# Reading a nanobody interface with the toxin RelE

The target is RelE, an addiction module toxin from Planctomycetia, and the sequence shown may be a single domain of it. The binding site combines helices, β-strands and neighbouring loops.

Target: MELDEFQDEWKELGLDIENDLWALQLMIMSGPKDSPVIPGTGGLRKIRFAPGRWKKGKSGAARICYVYFEEHWMVLLVTVYGKNEKDNLTEDEKAGIKQYIHMIEKFLSERDFR

Starting nanobody: QVQLVESGGGLVQAGGSLRLSCAASESILIFTDVGWFRQAPGPEREFVATIRIRSGSTYYRNSVKGRFTISRDNAKNTVYLQMNNMKPEDTAVYYCAALEQYPGGPILFVIYWGQGTQVTVSS

Folding the sequences together gives this model.
């Protein structure tokens, strides 16, 4: 998962970087542990997001997978996809995300972010 | 290191108003957002409101929308939280927080915390 790939997928779904991404991140921050952890991922959670300007109905909403690092008050957005792209992460994707999350956890534990 | 200093906390009756201030030791333009979290006894610290420093755009947790207003004065390096129609549930230590959104935006985190200011709403 690359930063450029996330941004491309975000924009392709009709979402902007300035306002929609910020709103999503703050919506998550308002209840970061409300969604359950996806088994096999080491901490990944899934949420549906549609900005207010979209039509009613969450079935058309973007799906965002994120991690909340509680000790750092940090929201990390990992992947985004539309309803028609896929329903669930594959086992290979879950394993890759688990490794990614462990790498980030190790990085954070070795550094003092205040 | 940046210091954030909250002021304006105190005791207020239910339905009353209180204004919190957060003064930064450096320009707040170095942050993406400055905002407020709160912590009551028992529950985890929770997000309240934030303001995007350069644009002035605001975001509020749902339970305070319409009652609280966040604002900034960039020249004074200060962010304010106006709290109206206060409820006993708003009783908490309120913390100013500086937030950083990394470029392209997949990471949002708190980089600095203030020391906190007690707000108590009597019924």

Residues are numbered sequentially along each chain, not by an antibody scheme. All structures here are computed, and every verdict reflects a predicted interface, not a measured affinity. Each mutant is built from and compared with the working design, the best one so far.

## Pro106 to Val

Binder Pro106, in CDR3, touches target Leu3 and forms a backbone hydrogen bond with target Leu77. Can valine replace it?

Prediction: The modelled interface is about as good as before. Valine keeps these contacts and reaches target Phe6, suggesting that the proline ring is dispensable. The working design is unchanged.

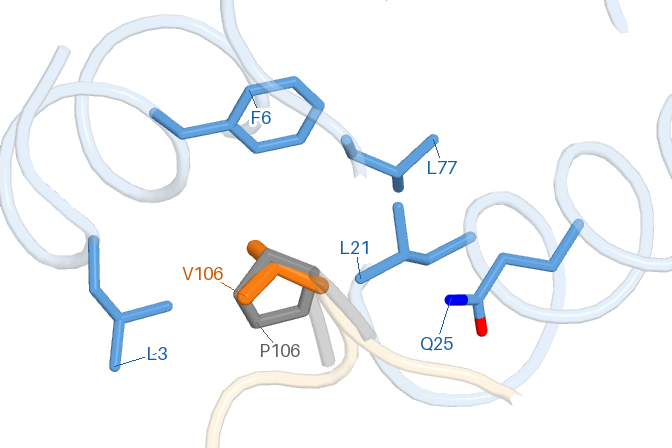
Pro106 to Val near target Leu3, Phe6 and Leu77, with the old side chain gray, the new one orange and target residues blue. These views use one predicted model apiece and draw its polar contacts as dashes; the description keeps to bonds found in a majority of the models.

## Arg52 to Leu and Ile111 to Asp

In CDR2, Arg52 lies against target Trp22 and hydrogen-bonds to the backbone of target Glu18. In CDR3, Ile111 grazes target Phe113. What happens when both change?

Prediction: The mutant is predicted to bind far worse, and cannot be placed reliably on the target. Leucine cannot make arginine's side-chain hydrogen bond, and aspartate adds a charge, but either substitution could be responsible. Neither is kept.

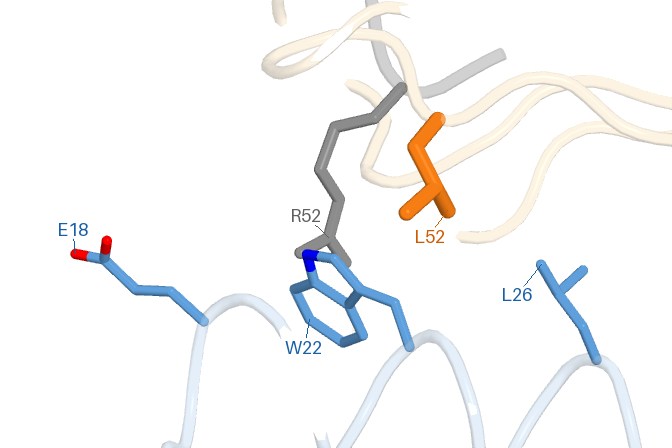
Arg52 to Leu near target Glu18, Trp22 and Leu26.

## Tyr59 to Met

Tyr59, in CDR2, rests on target Trp22, Leu26 and Met27, and hydrogen-bonds to the Met27 backbone. How does a flexible, nonpolar replacement fare?

Prediction: Predicted affinity falls, so tyrosine stays. Methionine touches target Trp22, Ala23 and Leu26 but lacks the hydrogen bond. Binder Arg52 also loses its bond to target Glu18, so the cost may spread beyond one position.

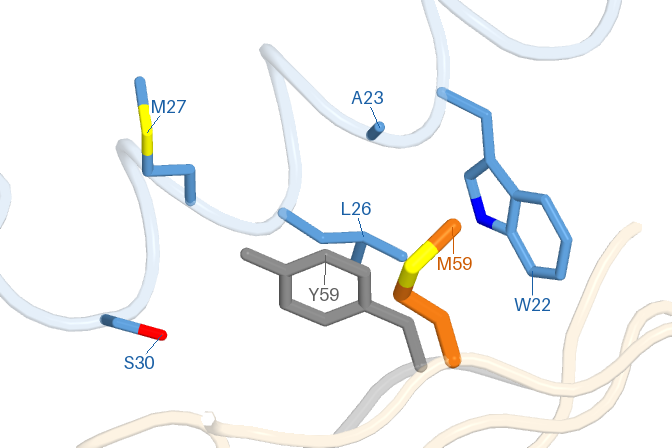
Tyr59 to Met near target Trp22, Ala23, Leu26 and Met27.

## Ile111 to Met

Binder Ile111 has only its glancing contact with target Phe113. Does a longer side chain make a difference?

Prediction: Predicted affinity hardly moves, and the substitution is set aside. Methionine makes no lasting contact with the target, so this position probably contributes little in the present pose.

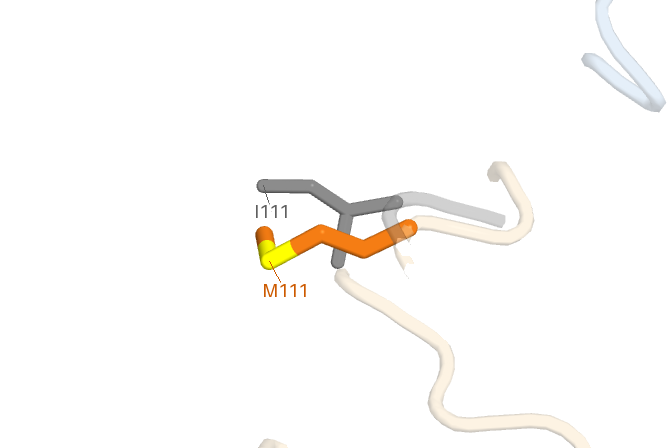
Ile111 to Met, with no target residue near enough to draw.

## Tyr59 to Asp

Binder Tyr59 covers target Trp22, Leu26 and Met27. What does a short, charged residue do there?

Prediction: The mutant is predicted to bind about equally well and is not adopted. Aspartate has no stable target contact, but the nanobody repositions. Binder Ile107 reaches target Phe6, and binder Tyr102 hydrogen-bonds to target Arg111. Such gains may offset the lost packing.

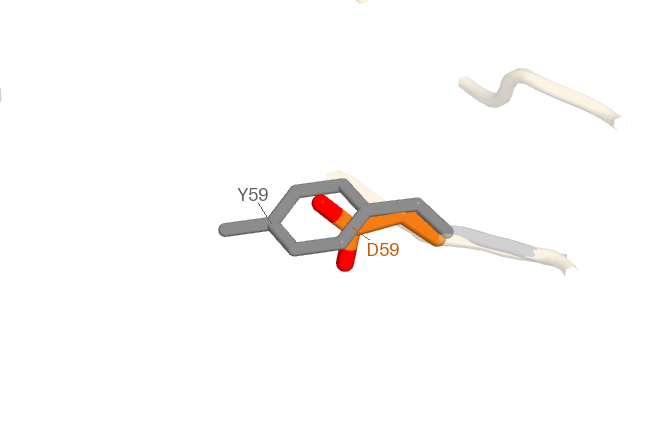
Tyr59 to Asp, with the old binder overlaid on the new pose and no target residue near enough to draw.

## Val110 to Arg

Val110, in CDR3, contacts target Trp73 through both packing and a backbone hydrogen bond. How does a long, positive side chain compare?

Prediction: The modelled interface improves, and this mutant becomes the working design. Arginine lies against target Trp73 and Met74 and hydrogen-bonds to the backbone of target His72. Its long stem and polar tip plausibly suit this mixed surface.

The nanobody also settles differently, so the gain may not be purely local. Binder Ile111 now makes the backbone bond to target Trp73, and several neighbours have new partners.

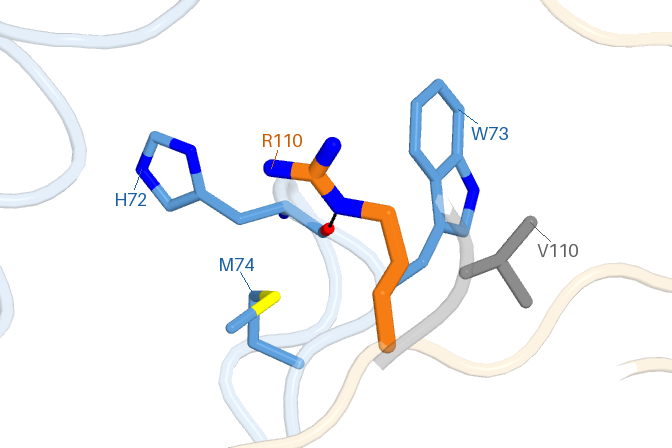
Val110 to Arg near target His72, Trp73 and Met74.

## Leu99 to Phe and Leu108 to Ile

In CDR3, Leu99 touches target Gln25 and Met29, while Leu108 touches target Met74 and Leu76. What follows from changing their shapes while keeping them hydrophobic?

Prediction: Predicted affinity is far lower, and both leucines stay. Binder Phe99 meets target Leu26 and Met29, while binder Ile108 loses target Met74. Binder Pro106 and Ile107 lose packing too. Shape seems to matter here, though the two effects cannot be separated.

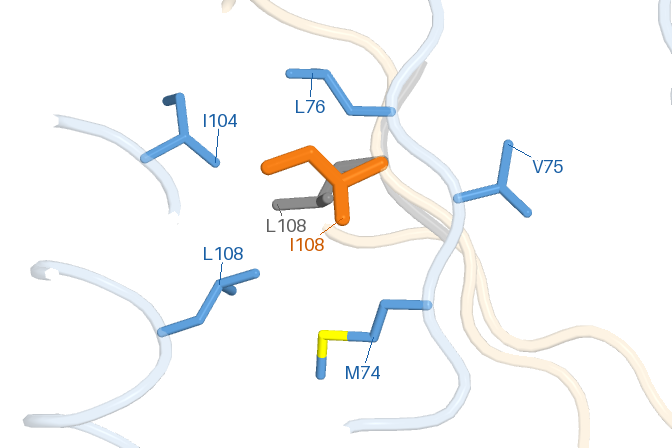
Leu108 to Ile near target Met74, Val75 and Leu76.

## Tyr59 to Ser

In the current pose, binder Tyr59 sits against target Trp22 and Leu26. Is a small hydroxyl-bearing residue enough?

Prediction: The modelled interface deteriorates sharply, so tyrosine is retained. Serine touches target Trp22 but no longer Leu26. Lost packing is a likely cause, and the compensating movement seen with aspartate does not occur.

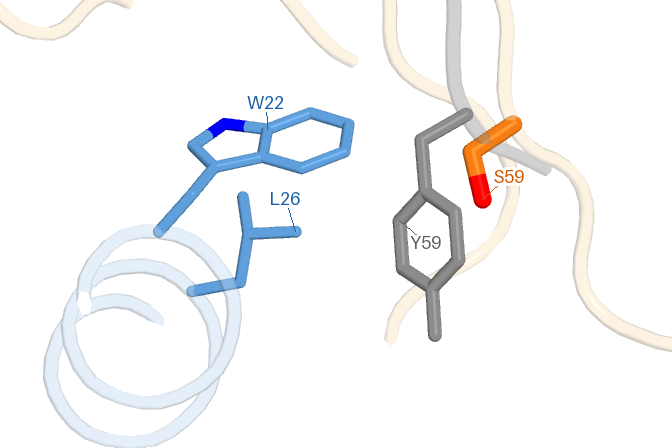
Tyr59 to Ser near target Trp22 and Leu26.

## Arg52 to Lys

Binder Arg52 now forms a salt bridge with target Glu18 while lying against target Trp22. Will another positive residue serve?

Prediction: The mutant is predicted to bind worse and is dropped. Lysine keeps the Trp22 contact but loses the salt bridge, and binder Tyr59 loses target Leu26. Arginine's reach and broad, flat tip probably matter beyond its charge.

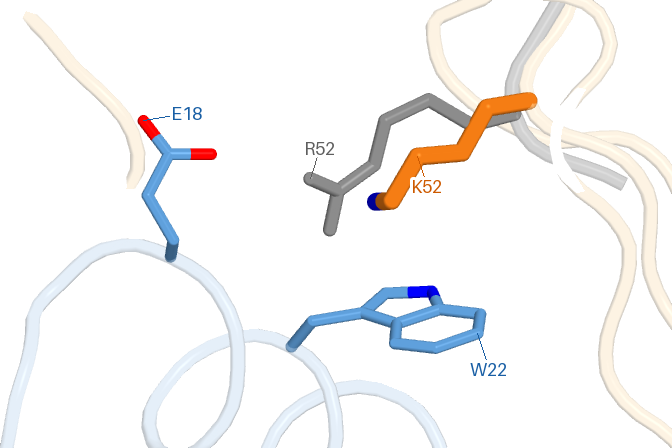
Arg52 to Lys near target Glu18 and Trp22.

## Gln101 to Ser and Ile111 to Gly

In CDR3, Gln101 brushes target Gln25. Ile111 now nestles against target Met29 and Val75, with its backbone bonded to target Trp73. What if both shrink?

Prediction: Predicted affinity drops, and neither substitution is kept. Serine has no persistent contact, glycine only skims target Met29, and the nanobody moves. Losing isoleucine's packing and backbone bond is a plausible cause, although serine may contribute.

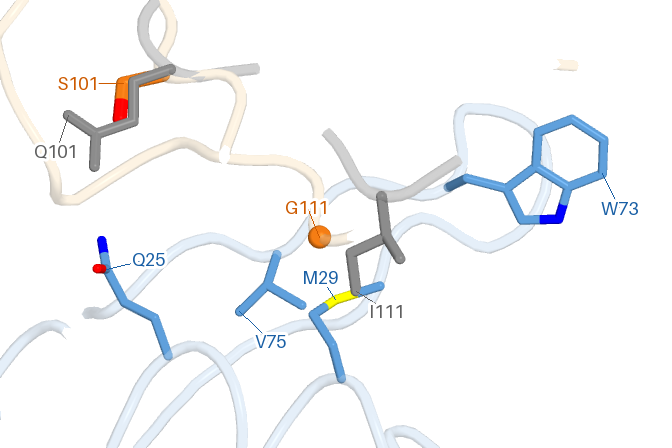
Gln101 to Ser and Ile111 to Gly near target Gln25, Met29, Trp73 and Val75.

## Pro106 to Gln

Binder Pro106 now touches target Gln7 and Leu21. How does a polar side chain fare?

Prediction: The modelled interface is essentially level, and proline stays. Glutamine keeps the Leu21 contact, while binder Ile107 trades target Leu77 for Leu76. The position again appears tolerant.

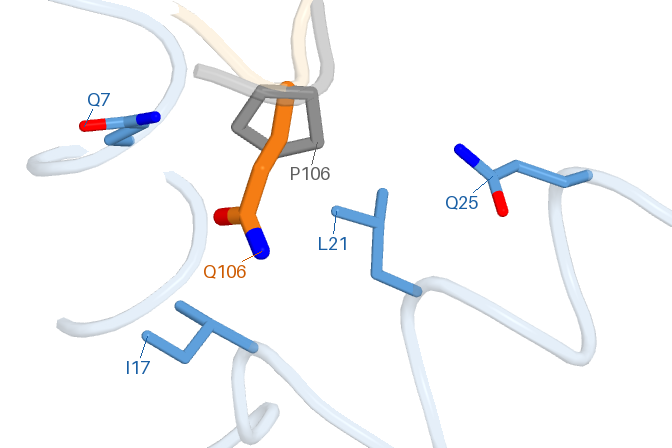
Pro106 to Gln near target Gln7, Ile17, Leu21 and Gln25.

## Asp33 to Asn and Pro106 to Val

Asp33, in CDR1, both touches and hydrogen-bonds to target Trp22. Binder Pro106 contacts target Gln7 and Leu21. What do an amide and a branched side chain do together?

Prediction: Predicted affinity is lower, so the pair is discarded. Asparagine only grazes target Trp22 and Gln25, and binder Arg52 loses its salt bridge. Valine keeps proline's contacts and adds target Ile17. Suspicion falls on asparagine, but valine was tried alone only in the earlier pose.

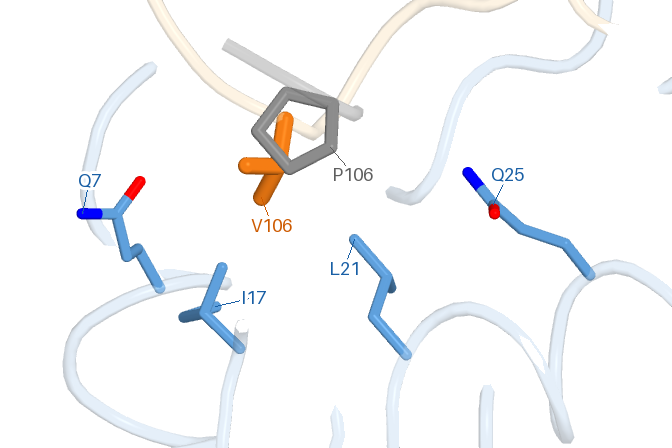
Pro106 to Val near target Gln7, Ile17 and Leu21.

## Leu108 to Pro

Binder Leu108 lies on target Met74 and Leu76, along a β-strand. What does proline's ring do here?

Prediction: This mutant is predicted to bind much worse, and leucine remains. Proline makes only faint contacts with target Leu3, Met74, Val75 and Leu76. It probably removes useful packing and constrains a backbone that must follow the target strand.

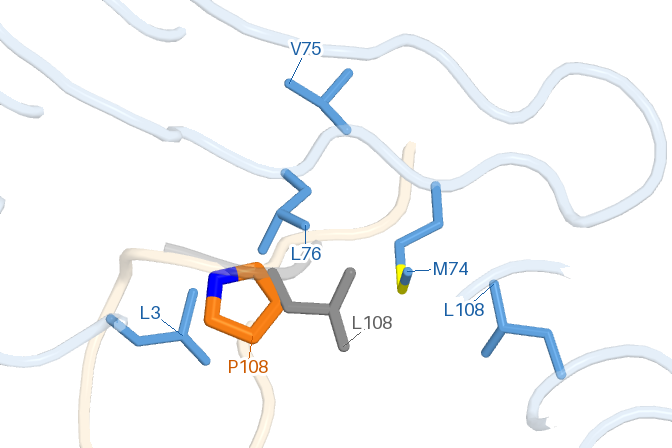
Leu108 to Pro near target Leu3, Met74, Val75 and Leu76.

## Asp33 to Ser

Binder Asp33 meets target Trp22 through packing and a hydrogen bond. How does a smaller, uncharged residue compare?

Prediction: Predicted affinity rises, and serine joins the working design. It still touches target Trp22, without the hydrogen bond, while binder Gln101 gains a bond to target Gln25. Serine may fit beside the tryptophan more easily than aspartate or asparagine, but the contacts do not fully explain the gain.

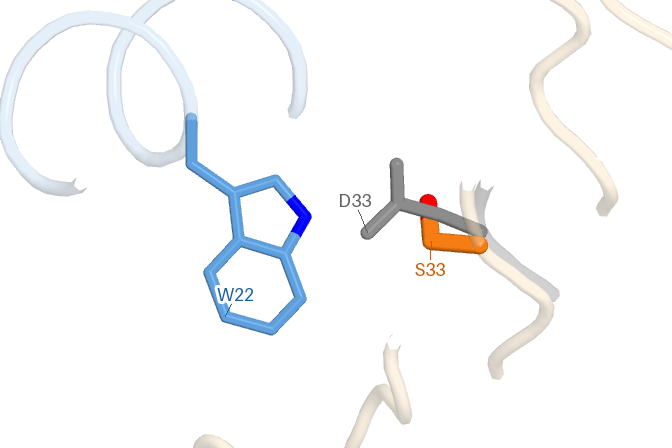
Asp33 to Ser beside target Trp22.

## Glu100 to Arg and Tyr102 to His

In CDR3, Glu100 has no stable target contact, and Tyr102 touches target Met74. What comes of reversing the charge and shrinking the ring?

Prediction: The mutant is predicted to bind better, and both substitutions are carried forward. Arginine lies against target Phe113 and hydrogen-bonds to the backbone of target Arg114. Histidine meets target Phe107 and Phe113. Binder Pro103 and Arg110 also engage target Phe113, and binder Ser33 gains a hydrogen bond to target Trp22. Gripping the target's C-terminal end probably helps, though neither substitution can be credited alone.

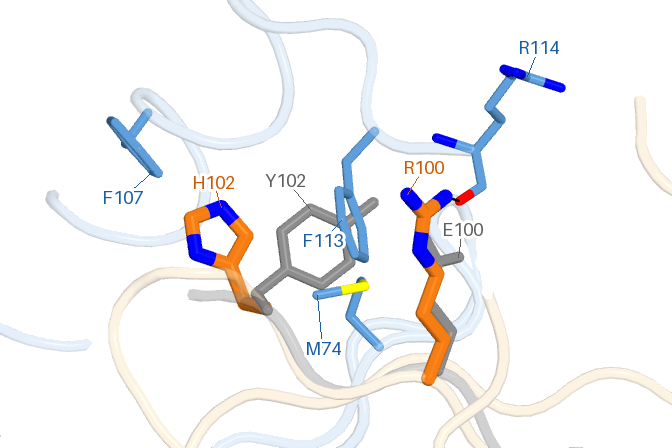
Glu100 to Arg and Tyr102 to His near target Met74, Phe107, Phe113 and Arg114.

## Leu108 to Met and Ile111 to Lys

Binder Leu108 contacts target Met74 and Leu76. Binder Ile111 contacts target Met29 and Val75 and bonds to the backbone of target Trp73. How do unbranched replacements fare?

Prediction: Predicted affinity falls steeply, and neither is adopted. Methionine keeps leucine's partners, but lysine retains only target Met29 and loses the backbone bond. A charge in this hydrophobic spot is the likelier problem, although methionine's effect is not isolated.

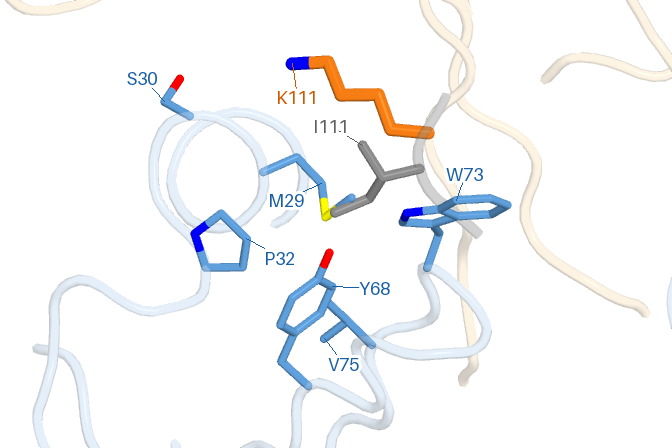
Ile111 to Lys near target Met29, Trp73 and Val75.

## What this target wants

The best design combines Asp33 to Ser, Glu100 to Arg, Tyr102 to His and Val110 to Arg. It is predicted to bind far better than the starting nanobody, with a confidently modelled interface.

Final nanobody: QVQLVESGGGLVQAGGSLRLSCAASESILIFTSVGWFRQAPGPEREFVATIRIRSGSTYYRNSVKGRFTISRDNAKNTVYLQMNNMKPEDTAVYYCAALRQHPGGPILFRIYWGQGTQVTVSS

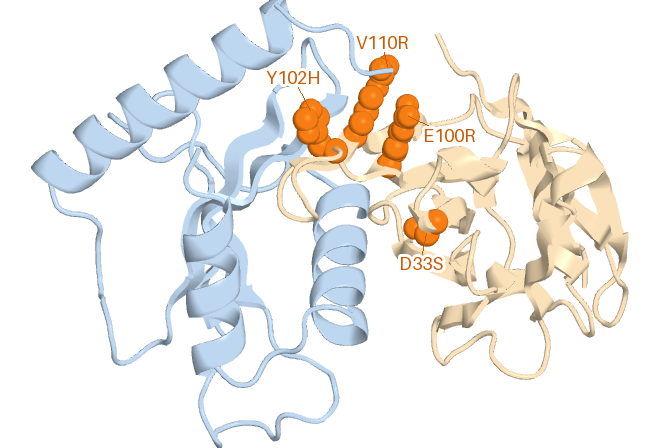
The final complex, with the target pale blue, the binder pale orange and the changed side chains as orange spheres.

The predictions favor a CDR3 that runs along the target strand, with binder Ile107, Phe109 and Ile111 backbone-bonded to target Leu77, Val75 and Trp73. Hydrophobic side chains suit this stretch, particularly binder Leu108 and Ile111, while binder position 106 tolerates variety.

Around the helix bearing target Trp22, they favor a small serine at binder position 33, arginine at 52 to reach target Glu18, and tyrosine at 59 to cover target Leu26. At the target's C-terminal end, they favor binder Arg100 and His102 together, alongside Arg110, combining packing on target Phe113 with hydrogen bonds to the target backbone.

In this pose, the binder changes to avoid are proline at 108, serine at 59 and lysine at 52. Paired substitutions also argue, less directly, against reshaping the leucines at 99 and 108, asparagine at 33, and glycine or a charge at 111.